# Designing a minibinder against a Cro/C1-type helix-turn-helix protein

This site poses a problem of mixed chemistry: aromatic and aliphatic side chains lie among lysines and aspartates, so a binder has to cover nonpolar surface while accommodating charges of both signs. The target is a Cro/C1-type HTH DNA-binding domain-containing protein, and the binder is a helical miniprotein of 72 residues.

Target sequence: MDGMDIKIAISLNKLLVASKIFKKIDDKLDPIATSYNKIALDADIRKATVSDTFNSKSIPRSTTLILIVEAMGYKLYDFAKIYDSITNDEILEFEKSITKH

Starting binder: SKARLIVQARLLLVDPEKSIGDARALAEKIIKLQPEDAAISARIRRLAYGKDAGKEMQEIVRLLVKKVRRMQ

In silico complex, binder last:
Amino acid sequence: MDGMDIKIAISLNKLLVASKIFKKIDDKLDPIATSYNKIALDADIRKATVSDTFNSKSIPRSTTLILIVEAMGYKLYDFAKIYDSITNDEILEFEKSITKH
Amino acid sequence: SKARLIVQARLLLVDPEKSIGDARALAEKIIKLQPEDAAISARIRRLAYGKDAGKEMQEIVRLLVKKVRRMQ
């Protein structure tokens, strides 16, 4: 299915945005990954792999996807629920955001 | 677990307008684990009628996390 890399990217970006908002609400206790650098460090993978996945430049291996999701403190189930909710309009909006230069 | 409850509260921020039911379910679960506190339920009810669901959900999440962190 075309667009898997885009749906993965959208879903991961939604989780990252939620983590960034949450850090502003509760900045104390958990070391929540809110950057590609921190995700890559916690997942023990290259930053470029994280960046490529978040920007839909590649479809990650299943292990890479699971490691990224877990590095942000979520379960794979949390990612899957978001992934199944992605609409065609969201796909089009994301595609515009990555090609506007 | 307490850590998972906090992550479930964080997930409410993904799409606040579509998370009102999830917020209610999570709040009811947290309240059952502690003595009655109706203030959070009242705030969730007001969310359904108000504007700016994002800002309102952030306040609800803050209160839920505070409750969870005080659990025994």
């Amino acid at each position: 299915m075309d667009g898997m890399d885009i749906k993965i990217a959208i879903s991961l970006n939604k989780l990252l945005v939620a983590s960034k908002i949450f850090k502003k609400i509760d900045d104390k206790l958990d070391p929540i990954a809110t950057s590609y650098n921190k995700i890559a460090l916690d997942a023990d993978i290259r930053k470029a792999t994280v960046s490529d996945t978040f920007n839909s430049k590649s479809i990650p291996r299943s292990t890479t996807l699971i490691l990224i999701v877990e590095a942000m403190g979520y379960k794979l189930y949390d990612f899957a629920k978001i992934y199944d909710s992605i609409t065609n309009d969201e796909i089009l909006e994301f595609e515009k955001s990555i090609t506007k230069h | 677990s307490k850590a998972r409850l906090i992550v479930q509260a964080r997930l409410l921020l993904v799409d606040p307008e579509k998370s009102i039911g999830d917020a209610r379910a999570l709040a009811e679960k947290i309240i059952k684990l502690q003595p009655e506190d109706a203030a959070i339920s009242a705030r969730i009810r007001r969310l359904a009628y108000g504007k700016d669901a994002g800002k309102e959900m952030q306040e609800i999440v803050r209160l839920l996390v505070k409750k969870v962190r005080r659990m025994q």

The structures and binding effects described here are a model's predictions, and none has been measured.

At the start, binder helix 1 lies against target residues including A18, F22, Y74 and D78. Helix 4 covers target I21, F22 and I25 and reaches D26, while helix 2 meets target K81. All changes are in the binder. Each mutant is made from, and compared with, the parent sequence, meaning the best design up to that point.

Mutant 1. R4E/L13I alters helix 1, where R4 rests against target K75 and forms a salt bridge with D78, and L13 touches target A18, I21, F22 and I25. For this binder, predicted association is disfavored relative to the parent sequence. E4 has no lasting contact, I13 misses I25, and binder V7 leaves target Y74. A negative charge near D78 and the altered branching at position 13 could each contribute.

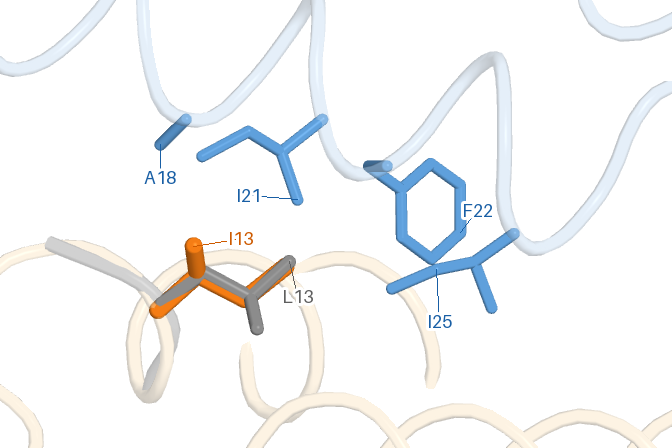
L13I beside target A18, I21, F22 and I25, with the old side chain in gray, the new one in orange and target residues in blue. Here and below, any dashes link polar atoms that lie close in one sampled model; the text follows the consensus of the predictions, so the two can differ.

Mutant 2. A38P replaces a helix 3 alanine that has no lasting contact with the target. When it is introduced, predicted binding improves, and this mutant becomes the parent sequence. P38 also stays clear of the target, so its contacts do not explain the gain. Proline may stiffen the backbone near the start of the helix.

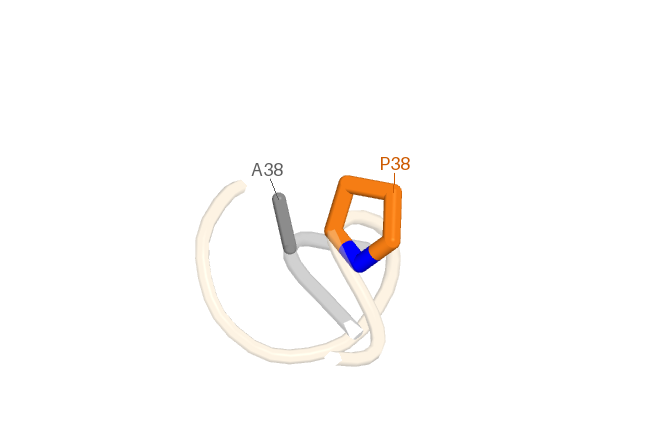
A38P, with no target residue near enough to be drawn.

Mutant 3. I6Q changes a helix 1 residue that lies against target F22. Per the model, it probably impairs recognition severely. Q6 only grazes F22 and D30, although binder R4 gains a hydrogen bond to target Y77. A polar amide is presumably a poorer cover for the phenyl ring than isoleucine.

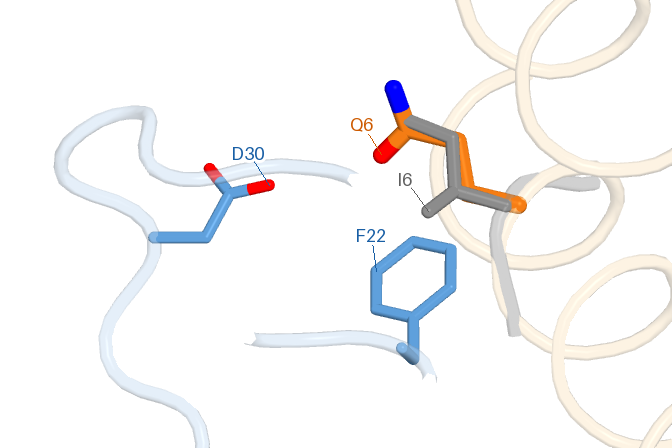
I6Q with target F22 and D30.

Mutant 4. R4H replaces just the arginine that meets target K75 and D78. The modelled association is less favorable than that of the parent sequence. H4 keeps no stable contact, and binder V7 loses target Y74, while binder R10 adds a hydrogen bond to the backbone of target G73. Shorter and mostly neutral, histidine probably cannot replace the salt bridge.

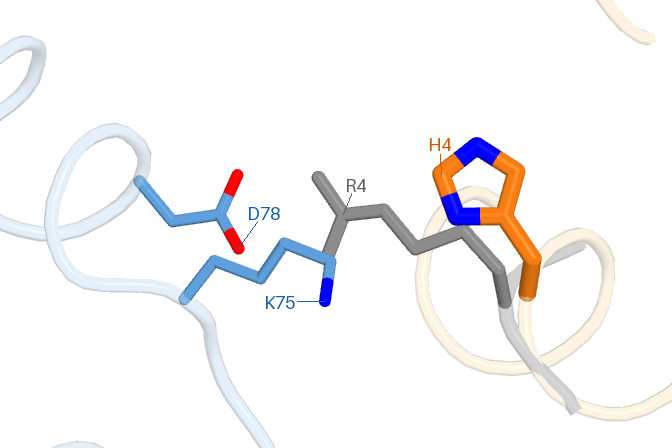
R4H with target K75 and D78.

Mutant 5. V61L lengthens a helix 4 side chain that touches target F22. With this change, predicted binding is greatly weakened. L61 meets I25 instead of F22, binder R10 gains a hydrogen bond to target Y74, and binder V65 reaches target D26. The shifts suggest that leucine does not fit the space valine occupies.

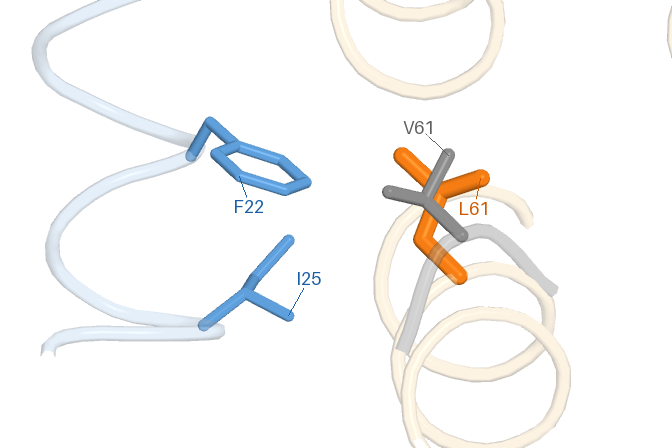
V61L with target F22 and I25.

Mutant 6. Q58E/V65L changes helix 4, where Q58 lies over target I21 and I25, and V65 over F22. The model suggests that the pair impairs recognition. Both new residues keep those partners, but binder R69 loses the salt bridge it makes with target D30 in the parent sequence. Either a charge beside the isoleucines or extra bulk beside F22 might be responsible.

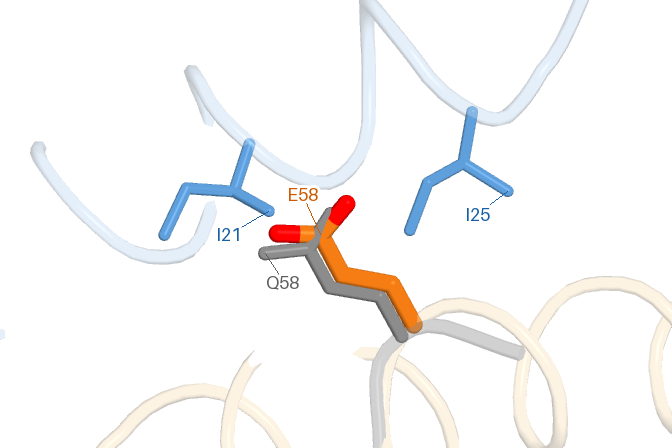
Q58E with target I21 and I25.

Mutant 7. V61F puts an aromatic ring in place of the valine next to target F22. Association is predicted to be strongly disfavored. F61 touches F22 and I25, and binder R10 gains target A18, but binder L13 loses both A18 and F22. As with leucine, the larger side chain seems to disturb the fit around F22.

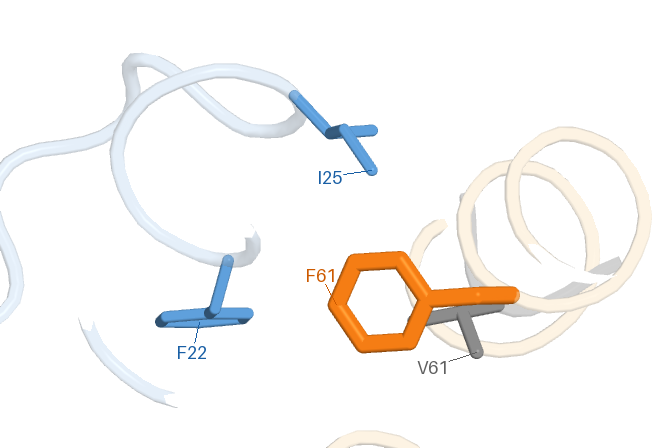
V61F with target F22 and I25.

Mutant 8. R10F/D22L changes helices 1 and 2. R10 lies against target S19, F22, I32 and Y74 and donates a hydrogen bond to the backbone of M72, while binder D22 pairs with target K81. When both changes are introduced, predicted binding falls sharply. The model cannot place the binder reliably, so new contacts are unknown. Neither replacement can make the original polar bond, but their effects cannot be separated.

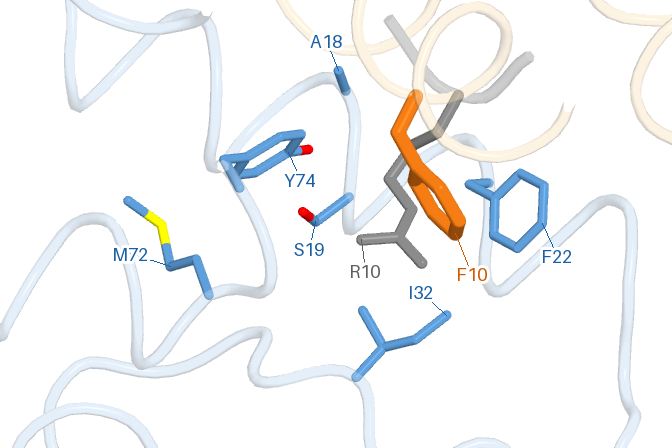
R10F, laid onto the parent sequence's pose, with target A18, S19, F22, I32, M72 and Y74.

Mutant 9. R69Y replaces a helix 4 arginine that forms salt bridges with target D26 and D30 and touches K28. Per the model, recognition probably suffers. Y69 rests against D26 and K28 and hydrogen-bonds to D26, but the salt bridges are gone. This acidic loop appears to prefer a positive charge to a neutral donor.

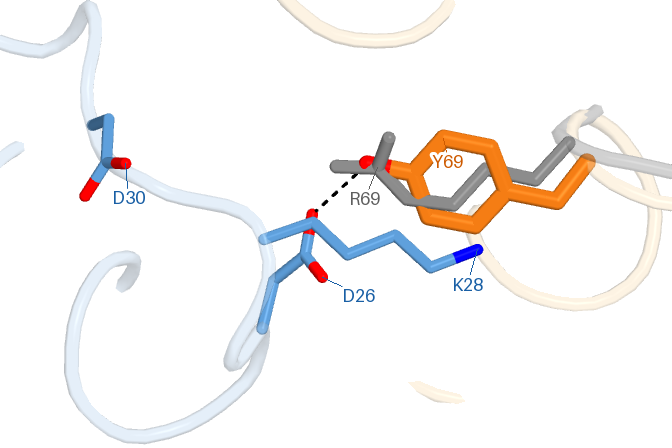
R69Y with target D26, K28 and D30.

Mutant 10. E36G/V65T changes a loop glutamate with no lasting target contact and the helix 4 valine beside target F22. For this binder, predicted association is strongly favored, and it becomes the parent sequence, retaining A38P. G36 makes no stable contact and T65 still touches F22, so the contacts leave the gain unexplained. Glycine may ease the loop's turn, and threonine keeps valine's shape while adding a hydroxyl, but neither is tested alone.

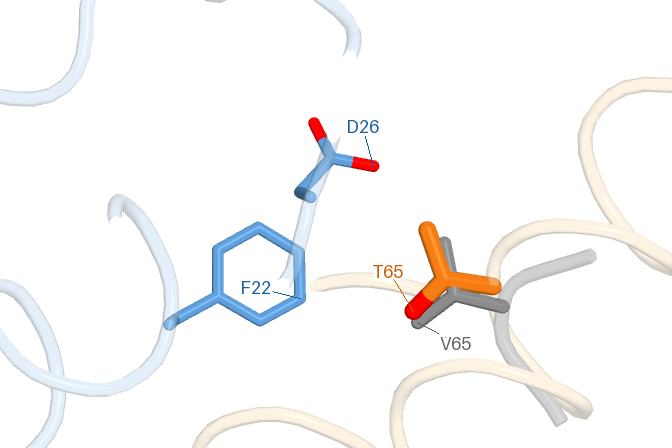
V65T with target F22 and D26.

Mutant 11. I6W/V14Q alters helix 1, where I6 touches target F22 and V14 touches target K14 and I82. With these changes, modelled binding is much weaker. No dependable placement of the binder emerges. Tryptophan may crowd F22, or glutamine may be too long and polar for the valine's site.

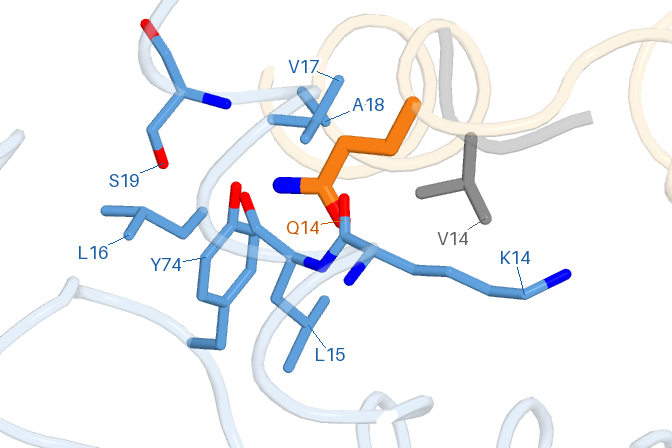
V14Q, laid onto the parent sequence's pose, with target K14, L15, L16, V17, A18, S19 and Y74.

Mutant 12. R4H/L13Y also alters helix 1. In the current parent sequence, R4 lies against target K75 and Y77, hydrogen-bonds to Y77 and pairs with D78, while L13 touches target A18, I21 and F22. The model indicates severely impaired recognition. The binder's position on the target becomes uncertain. R4H alone costs less in an earlier parent sequence, which suggests that the bulky tyrosine adds a penalty.

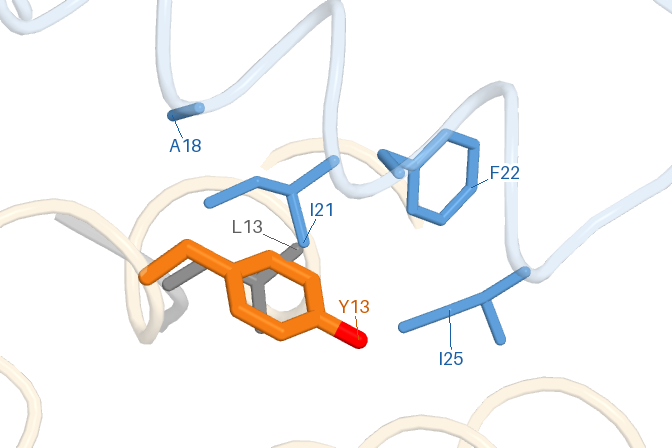
L13Y with target A18, I21, F22 and I25.

Mutant 13. R4F/D22S replaces the arginine that meets target K75, Y77 and D78 and the aspartate paired with target K81. Predicted association is disfavored relative to the parent sequence. Neither F4 nor S22 holds a contact with the target. The lost salt bridges are the likely cause, in unknown proportion.

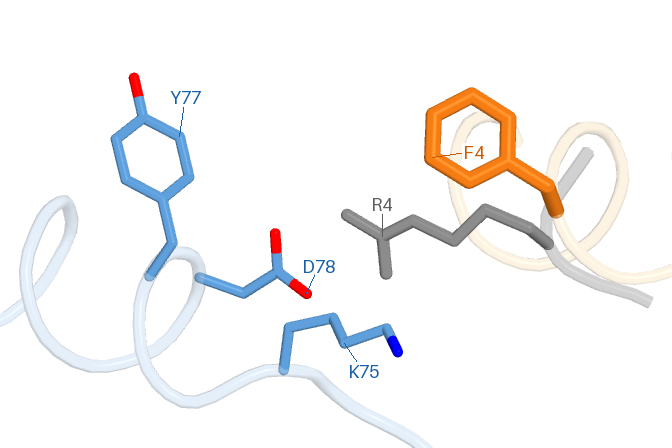
R4F with target K75, Y77 and D78.

Mutant 14. V7I/L11A changes neighboring turns of helix 1, where both residues rest on target Y74 and L11 also touches D78. When the pair is introduced, predicted binding is greatly weakened. I7 merely brushes target G73, Y74, K75 and D78, and A11 scarcely reaches D78. The hydrogen bond from binder R10 moves from the backbone of target M72 to that of G73. Enlarging one residue while shrinking the other probably spoils the fit over Y74.

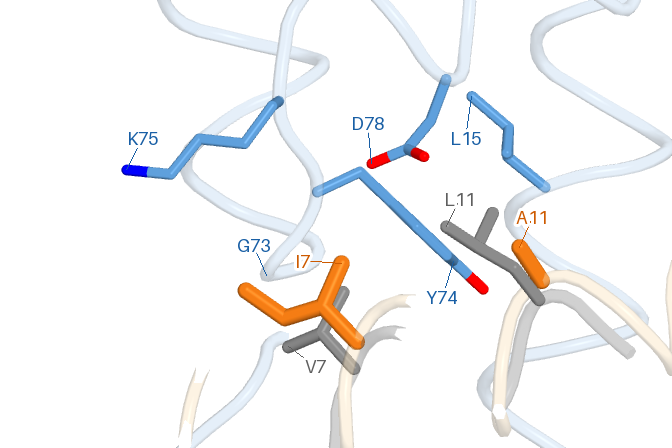
V7I/L11A with target L15, G73, Y74, K75 and D78.

Mutant 15. R4I/L13Y replaces the arginine at target K75, Y77 and D78 and the leucine at target A18, I21 and F22. Per the model, recognition is probably much poorer. The prediction does not settle on a trustworthy complex. Both mutants containing Y13 behave this way, which is consistent with crowding, although both also lack R4.

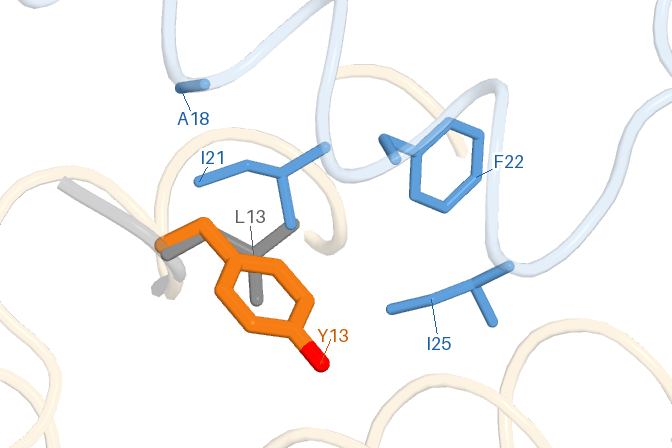
L13Y with target A18, I21, F22 and I25.

Mutant 16. D22W/Q58F puts aromatic residues in place of the aspartate paired with target K81 and the glutamine over target I21 and I25. The computed association is less favorable than that of the parent sequence. W22 only skims K81, and F58 keeps both isoleucines. Binder L13 loses target A18, and binder R69 loses its salt bridge to target D30. The missing charge at position 22 or the added bulk at 58 could account for the decline.

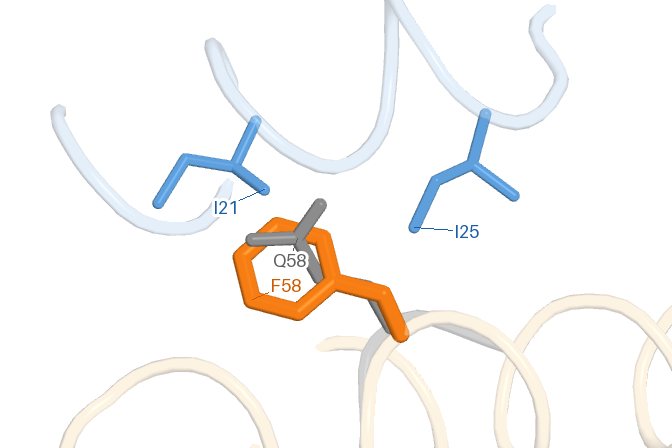
Q58F with target I21 and I25.

The best design overall is mutant 10, which carries E36G/A38P/V65T. It is predicted to bind far better than the starting binder, with a confidently modelled interface.

Final binder: SKARLIVQARLLLVDPEKSIGDARALAEKIIKLQPGDPAISARIRRLAYGKDAGKEMQEIVRLLTKKVRRMQ

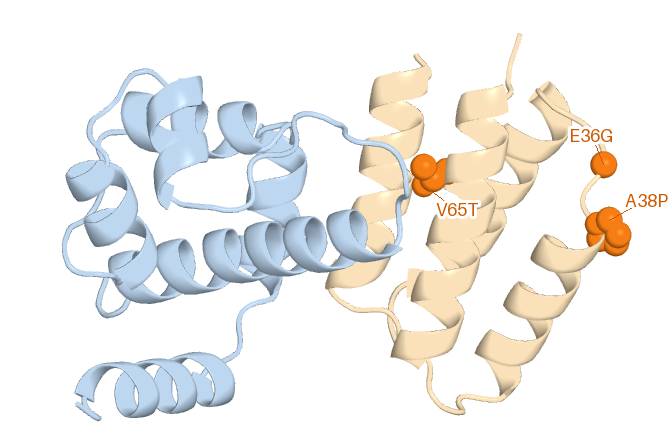
The whole final complex, with the target in pale blue, the binder in pale orange and the side chains that differ from the start as orange spheres.

The predictions favor a close, mostly aliphatic fit around target F22, supplied by binder I6, L13, V61 and T65, with Q58 and R62 covering the adjacent I21/I25 surface. The clearest warnings are against polar glutamine at position 6 and anything larger than valine at 61. On the other side, binder V7 and L11 cover target Y74, and V14 meets target K14 and I82. Binder R10 spans F22 and Y74 while hydrogen-bonding to the backbone of target M72. Large aromatics at 6, 10 and 13 and the replacements at 7, 11 and 14 all fare badly, though only as parts of paired changes.

Around this patch, the predictions favor complementary charges: binder R4 for target D78, binder R69 for target D26 and D30, and, less certainly, binder D22 for target K81. They favor keeping these salt bridges over trading them for neutral or hydrophobic side chains. They also favor retaining P38 away from the interface, along with G36 and T65 as a pair.